Minibinder mutants against a Marinimicrobia DUF3467 protein

The target was the DUF3467 domain-containing protein from a Marinimicrobia bacterium.

Target sequence: MEEKGQMKQLKIEIPKEVAEGKYSNFTVISHSPAEFVIDFARIMPGQNQAVVQTRVILTPIHAKTLLLTLMDNINKFEQKFGEIRIPEKEMNIPFSPDNELPN

Starting binder sequence: SRETRPLTARYNLETRRVRIDGIEEFSADEALAIVLAVKAVGASQVERGRALEIAHFAVAGVLYVLPIVMRPARRDADGERFFPLEVEVERL

In silico complex, binder last:
Amino acid sequence: MEEKGQMKQLKIEIPKEVAEGKYSNFTVISHSPAEFVIDFARIMPGQNQAVVQTRVILTPIHAKTLLLTLMDNINKFEQKFGEIRIPEKEMNIPFSPDNELPN
Amino acid sequence: SRETRPLTARYNLETRRVRIDGIEEFSADEALAIVLAVKAVGASQVERGRALEIAHFAVAGVLYVLPIVMRPARRDADGERFFPLEVEVERL
């Protein structure tokens, strides 16, 4: 019980700023031996800008669990709504390449 | 191309900007993604003390793998600290 410093049930809260969510259209996934890092970024067409909206740190086990749950969720989506098609020009962002790229 | 492309990069600890030699050989979309991945690796070291070793992203539905080796920080001629990085860009 909570008043005794022992909890028998978990409280789950979603803070207001988190409940608003973040739009992401680009993802970078990285790892080291100890952890996976997922950077959910937003690339803005016409502005030559990419901004990380949130960074999530996962253990390798939790990263693998995420893969499995996302795959099942996508499979169910496609069964109900049809195949997700990935267009080639989705990320057609104007960019001026040089050795000091926009940050 | 399916060829692996080696790049050298610097992550500036003071400005948090990256410089990538050879980036001009990539499309604008690819270059932006590569810069973001290199910045993510550098930022992880600065903010968390963790040297990330591999980054993955997709551009226009194509998967890329970037093995990244970060070397110990050095100072440039202006006294600013940077991480040298060796990056390979592989299109899957």
């Amino acid at each position: 019980m909570e008043e005794k410093g022992q909890m028998k049930q978990l409280k789950i809260e979603i803070p207001k700023e988190v409940a608003e969510g973040k739009y992401s259209n680009f993802t970078v996934i990285s790892h080291s031996p100890a952890e996976f890092v997922i950077d959910f970024a937003r690339i803005m067409p016409g502005q030559n800008q990419a901004v990380v909206q949130t960074r999530v740190i996962l253990t390798p086990i939790h990263a693998k669990t995420l893969l499995l749950t996302l795959m099942d969720n996508i499979n169910k989506f496609e069964q109900k709504f049809g195949e997700i098609r990935i267009p080639e020009k989705e990320m057609n962002i104007p960019f001026s390449p040089d050795n000091e790229l926009p940050n | 191309s399916r060829e692996t492309r080696p790049l050298t990069a610097r992550y500036n600890l003071e400005t948090r900007r990256v410089r990538i030699d050879g980036i001009e050989e990539f499309s604008a979309d690819e270059a932006l993604a590569i810069v973001l991945a290199v910045k993510a690796v550098g930022a992880s070291q600065v903010e968390r003390g963790r040297a990330l070793e591999i980054a993955h992203f997709a551009v226009a539905g194509v998967l890329y793998v970037l093995p990244i080796v970060m070397r110990p920080a050095r100072r440039d001629a202006d006294g600013e600290r940077f991480f040298p990085l060796e990056v390979e860009v592989e299109r899957l």

All structures and binding outcomes here came from computer models, and none was measured.

The first mutant, E53F, was made from the starting binder, which served as the template (the best design so far). Binder Glu53, in strand 3, formed a backbone hydrogen bond with target His31 and lay against Pro33. Carrying E53F, the binder was predicted to attach less firmly. The model could not place it reliably, so contacts offered no explanation, and the template was kept.

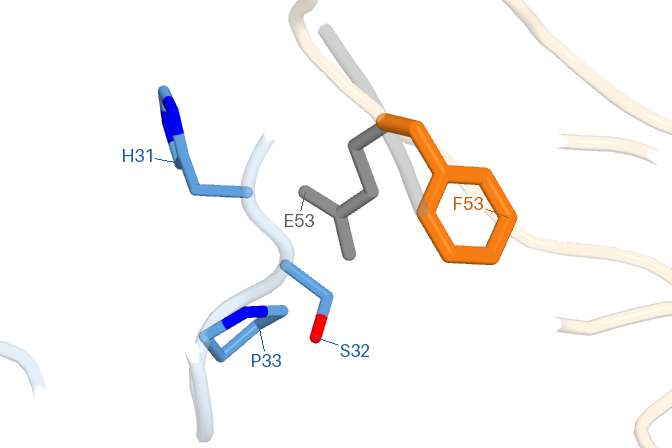
E53F near target His31, Ser32 and Pro33, with the old side chain in gray, the new one in orange and target residues in blue. The close-ups each come from a single predicted structure, whose polar contacts are dashed; only those that persist from model to model count as bonds in the text.

I20L/L52I/A60W altered strand 2 and two loops. Binder Ile20 grazed target Asn99, Leu52 rested on Ser30, His31 and Val37, and Ala60 touched Glu88. The computed outcome was a decline in binding, and the mutant was dropped. Its position on the target was uncertain. Branching closer to the backbone at 52, or a bulky indole at 60, may have fitted poorly.

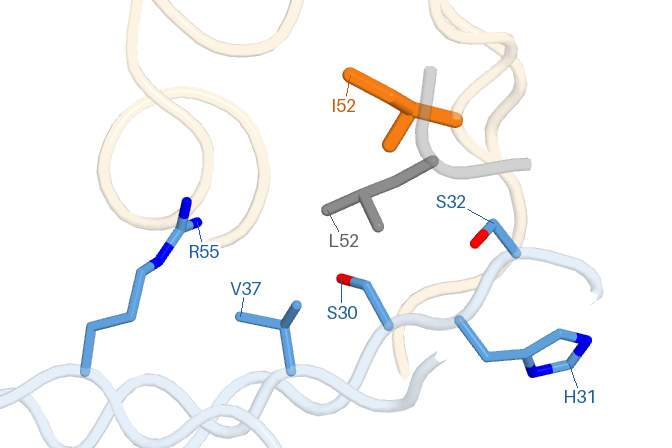
L52I laid onto the template's pose, near target Ser30, His31 and Val37.

In S44D/A55V/V89I, binder Ser44 in helix 1 had been lightly touching target Arg55, and Ala55 in strand 3 had skimmed Val28, Ile29 and Ser30. Val89, in strand 6, had no lasting target contact. The prediction for binding was unfavorable, and the template stayed. No dependable complex emerged, though a larger side chain at binder position 55 might have crowded the neighboring target strand.

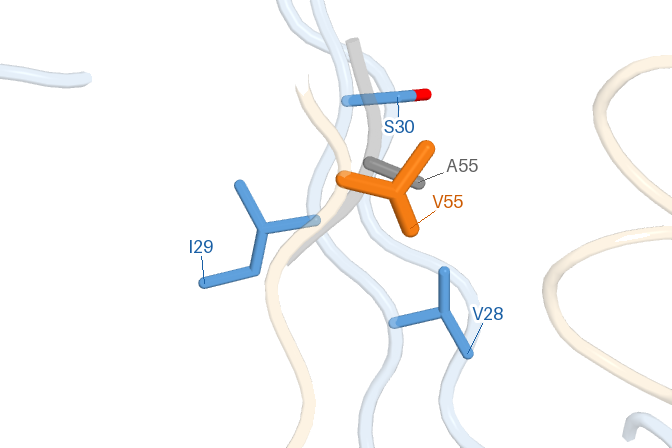
A55V beside target Val28, Ile29 and Ser30.

A40S/E53F/H56S combined one replacement in helix 1 with two in strand 3. The backbone of binder Ala40 hydrogen-bonded to target Arg55, Glu53 paired with His31 and touched Pro33, and His56 paired with Ile29 through the backbone. In the model the change seemed to help, and this mutant became the template. Binder Ser40 kept the bond to target Arg55 and added one to Asp39, Phe53 lay on Ser32, and Ser56 preserved the pairing with Ile29. Binder Leu52 lost its packing. The new hydroxyl at 40, a good partner for a carboxylate, was a plausible source of the gain. No replacement could be credited individually, but E53F had fared worse alone, so one or both serines probably mattered.

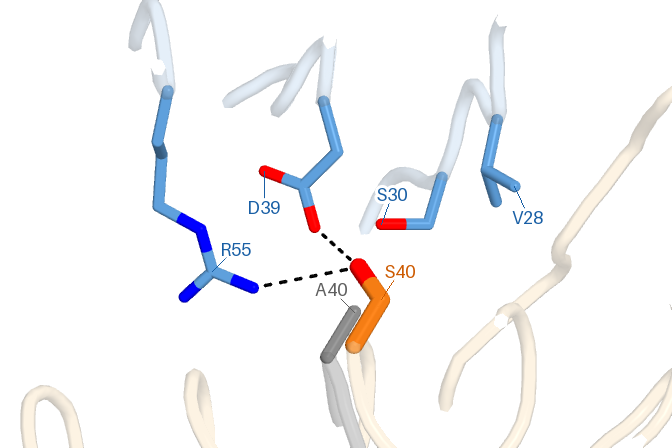
A40S with target Val28, Ser30, Asp39 and Arg55.

K39I/R48N/A55Y replaced two basic residues of helix 1 and a small one in strand 3. Binder Lys39 just reached target Asn103, Arg48 had no consistent partner in this template, and Ala55 brushed Ile29 and Ser30. The mutant was predicted to bind far less tightly than the template and was discarded. Its docking was unresolved. Tyrosine may have been too large at 55, and asparagine could not restore the salt bridge that Arg48 had made with target Glu35 in the starting design.

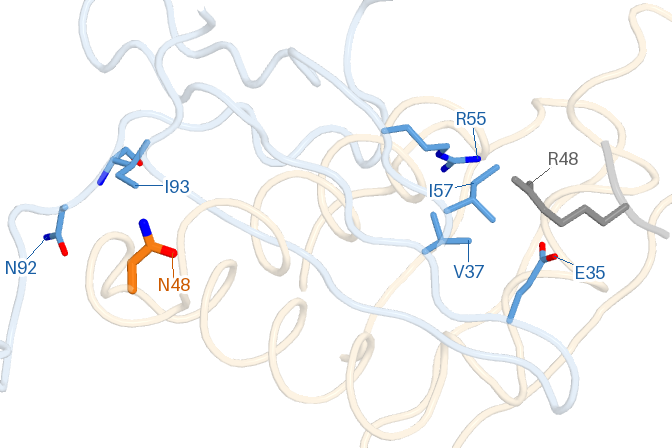
R48N laid onto the template's pose, near target Glu35, Val37 and Ile57.

A31G/L36E/S56N again involved helix 1 and strand 3. Binder Ala31 had no regular target contact, Leu36 sat on target Phe26 and Val28, and Ser56 was backbone-paired with Ile29. Predicted affinity fell sharply, so the template remained. No credible arrangement was found. Burying a glutamate against two hydrophobic side chains was the likeliest cost, although glycine could also have loosened the helix.

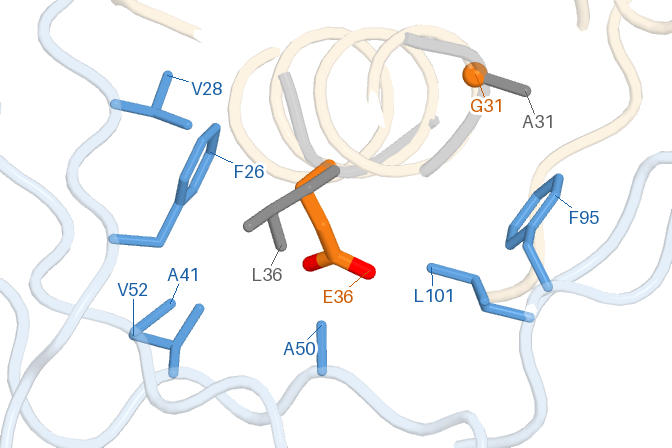
L36E and A31G laid onto the template's pose, near target Phe26, Val28 and Phe95.

A60G removed the methyl group of binder Ala60, which lay in the loop after strand 3 and rested against target Lys89. With this replacement the binder was expected to attach much less firmly, and it was not kept. The model gave no trustworthy complex. Losing the contact or loosening the loop may have been costly in this template.

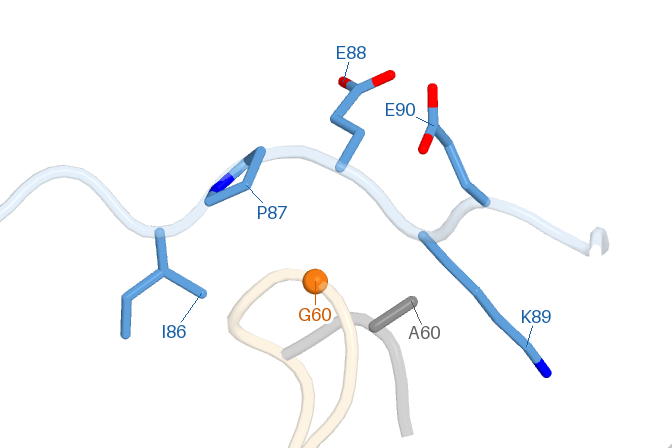
A60G near target Pro87, Glu88 and Lys89.

R17N/A37E/K39E shifted the binder toward negative charge. Its Arg17, in strand 2, grazed target Glu100 and Asn103, while in helix 1 Ala37 grazed Val28 and Lys39 grazed Asn103. The modelled result was a steep decline in binding, and the template was unchanged. The mutant had no well-defined placement. Glu37 would have put a charge beside hydrophobic target Val28, and the target's acidic tail may have disfavored the loss of two basic residues.

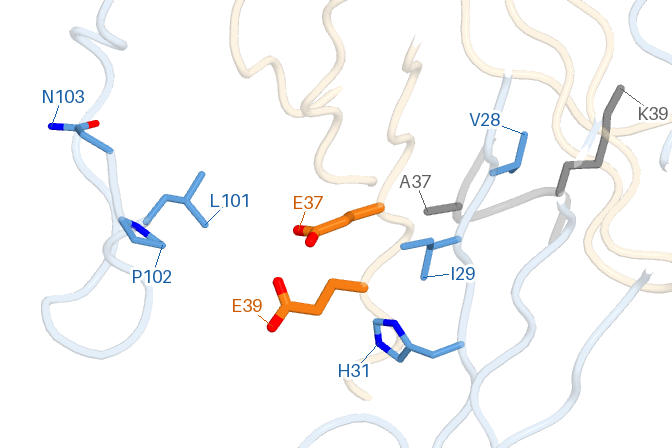
A37E and K39E near target Val28, Pro102 and Asn103.

A60L enlarged binder Ala60, the loop residue touching target Lys89. Its computed effect on binding was strongly unfavorable, and alanine stayed. With no reliable structure to inspect, the reason was uncertain, but this result and the earlier tryptophan mutant suggested little room for bulk there.

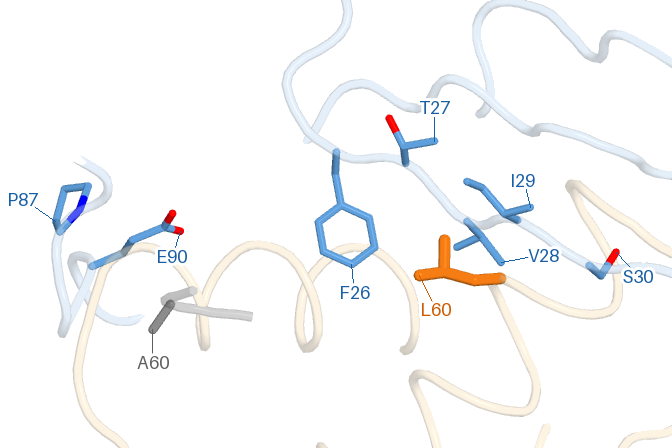
A60L laid onto the template's pose, near target Phe26, Pro87 and Glu90.

I23K put a charge in place of binder Ile23, a loop residue with no persistent target contact. The change seemed to hurt predicted binding badly and was set aside. The mutant could not be docked with confidence, and interface contacts did not account for the loss. The isoleucine may have supported the binder's own fold.

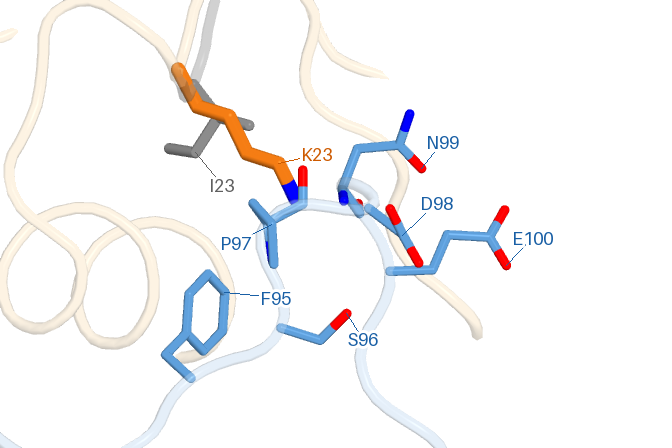
I23K laid onto the template's pose, near target Phe95, Pro97 and Asn99.

V59L lengthened binder Val59, which sat at the end of strand 3 and made only slight contact with target Phe26. The mutant was predicted to bind more tightly than the template and took its place. Leu59 still only skimmed target Phe26, but the binder shifted, and its Leu32 came to rest on target Asn48 and Gln49. The benefit probably came from this reseating rather than from the leucine's own contact.

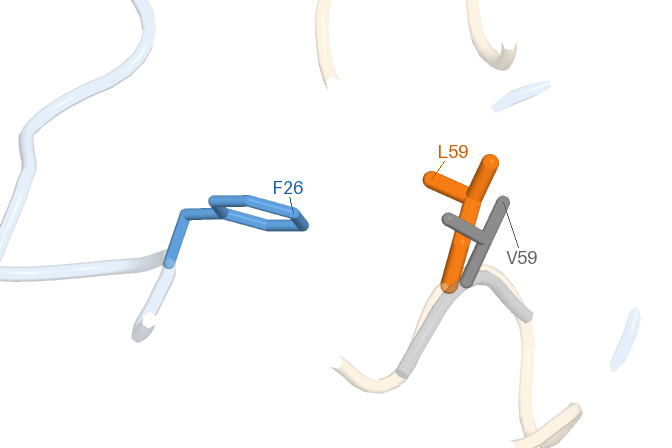
V59L beside target Phe26.

G61W added a large ring to binder Gly61, a loop residue that brushed target Ile86 and Pro87. Computed affinity was greatly diminished, and the template was retained. No clear binding position was obtained. The loop may have lacked space for tryptophan, or needed a backbone conformation that glycine adopts more easily.

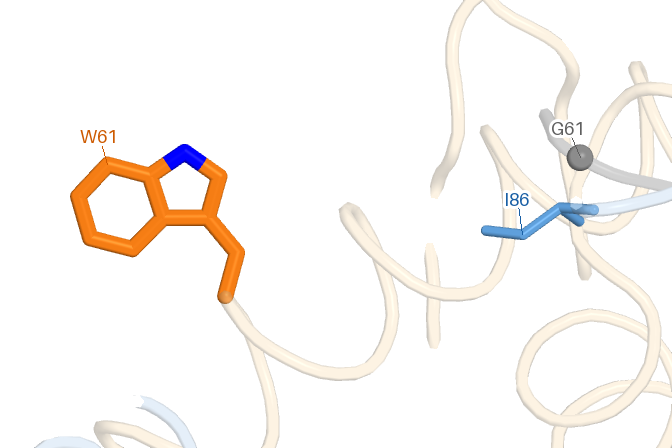
G61W laid onto the template's pose, near target Ile86.

D29E/A58G/L59M changed one residue in helix 1 and two in strand 3. Binder Asp29 had no stable target contact here, Ala58 lightly touched target Phe26 and Thr27, and Leu59 lightly touched Phe26. Carrying these replacements, the binder was predicted to attach far less firmly, and they were dropped. The complex was too uncertain to interpret. Glycine generally destabilizes strands, which made A58G a suspect, but it was never tested alone.

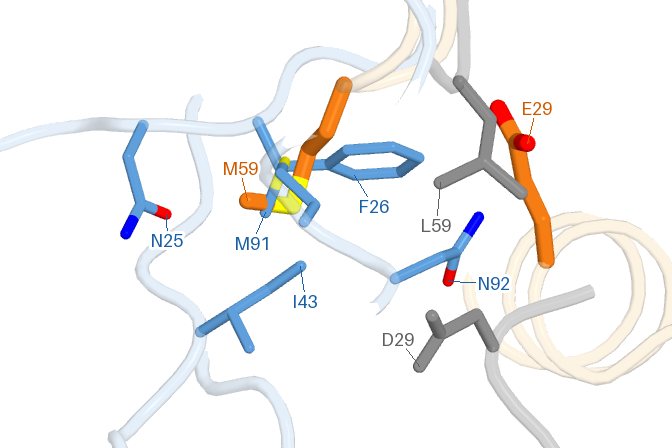
L59M and D29E laid onto the template's pose, near target Phe26, Ile43 and Met91.

I54S made a strand 3 residue small and polar. Binder Ile54 both paired with the backbone of target His31 and packed against that residue. The predicted outcome was a decline in binding, so isoleucine was kept. Ser54 held the backbone bond but lost the packing. Binder Phe57 also left target Val28, and Leu32 left Asn48 and Gln49. New contacts from binder Arg17, Ala28 and Asp29 to target Asn103, Phe95 and Met91, respectively, evidently did not compensate. Position 54 appeared to need a hydrophobic side chain as well as the backbone pairing.

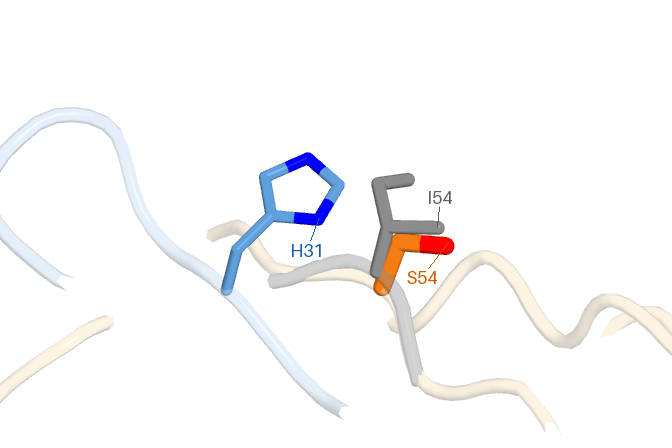
I54S beside target His31.

A60G was tried again, now in the template containing Leu59, where binder Ala60 leaned on target Glu88. The computed effect on binding was favorable, and the mutant became the template. Gly60 only grazed target Ile86, Pro87 and Glu88. The binder moved, its Arg17 settled against target Asn103, and its Arg48 lost a salt bridge to target Glu35. Because the same replacement had fared much worse next to Val59, its effect appeared to depend on its neighbor. A more flexible loop may have suited the placement that came with Leu59.

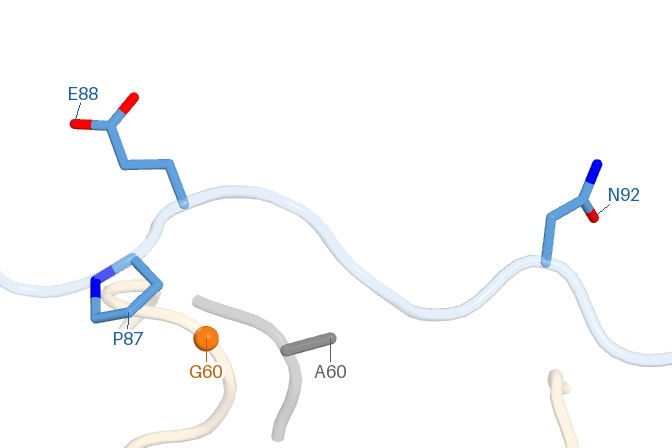
A60G near target Pro87, Glu88 and Asn92.

L52P changed the loop just before strand 3, where binder Leu52 now made only glancing contact with target His31 and Ser32. The change seemed to improve predicted binding and was carried forward. Pro52 packed against target Ser30 and His31. Binder Arg48 regained its salt bridge with target Glu35, and Asp29 met Met91. Proline restricts the backbone, so it may have held the start of the strand in a shape suited to pairing.

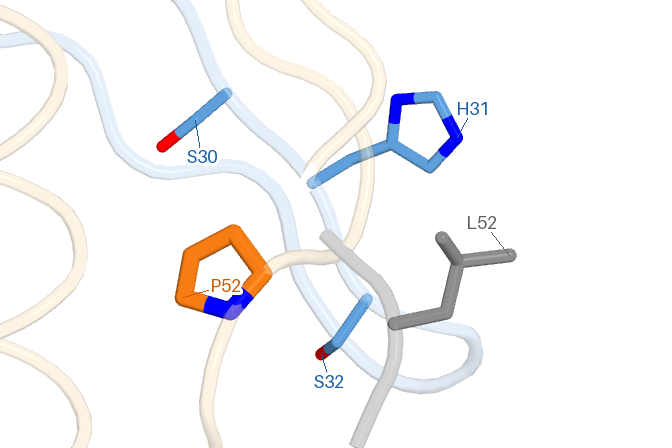
L52P near target Ser30, His31 and Ser32, with the old binder laid onto the new pose.

E24Y placed an aromatic ring at binder Glu24, a loop residue that just reached target Phe95. The mutant was predicted to bind about as tightly as the template, which was kept. Tyr24 lay against target Leu101, while binder Asp29 lost its contact with target Met91. The gain and loss may have cancelled.

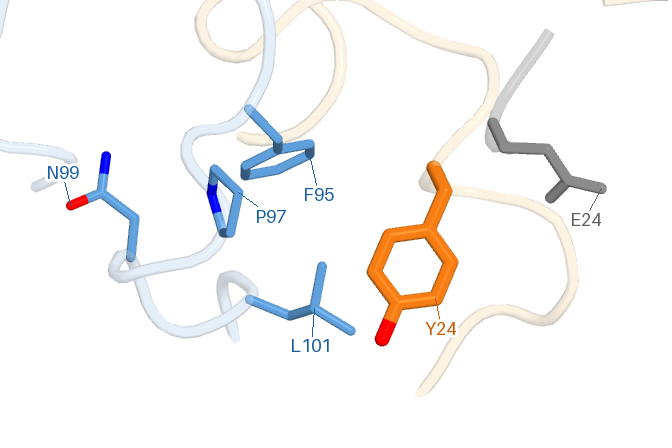
E24Y near target Phe95, Pro97 and Leu101.

The best design overall was A40S/L52P/E53F/H56S/V59L/A60G. It was predicted to bind far better than the starting binder, and its interface was modelled with confidence.

Final binder sequence: SRETRPLTARYNLETRRVRIDGIEEFSADEALAIVLAVKSVGASQVERGRAPFIASFALGGVLYVLPIVMRPARRDADGERFFPLEVEVERL

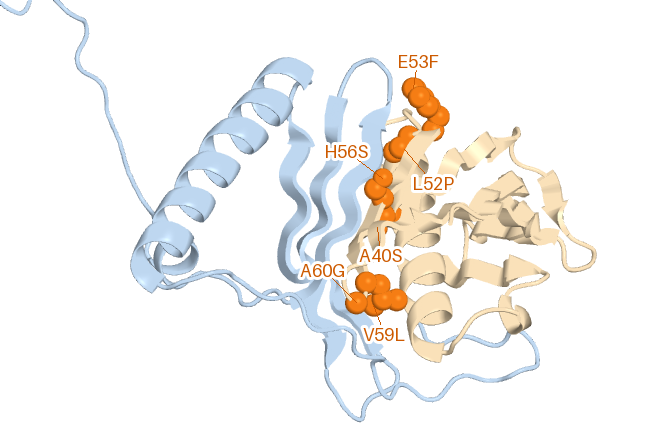
The final complex, with the target in pale blue, the binder in pale orange and side chains that differ from the start as orange spheres.

Overall, the predictions favored a binder that paired strand 3 with the target's strand, using the backbone of Phe53 and Ile54 against target His31 and that of Ser56 against Ile29. Proline at 52 and a hydrophobic side chain at 54 supported this edge, while phenylalanine at 53 was favored only alongside the serines at 40 and 56. Nonpolar binder residues Ala33, Leu36, Ala37 and Phe57 covered target Phe26 and Val28, with Ala28 and Ala31 on Phe95 and Leu32 on Gln49 and Ala50. Polar groups met the target's charges: binder Ser40 bonded to Asp39 and Arg55, Ser44 to Arg55, and both Arg48 and Arg50 to Glu35. Leucine was preferred at 59, and glycine at 60 only with that leucine present.

The models disfavored serine at binder position 54, lysine at 23 and bulky residues at 60 or 61. Acidic residues at 36 or 37, larger side chains at 55 and glycine within helix 1 or strand 3 also looked worth avoiding, although these were seen only in combination with other replacements.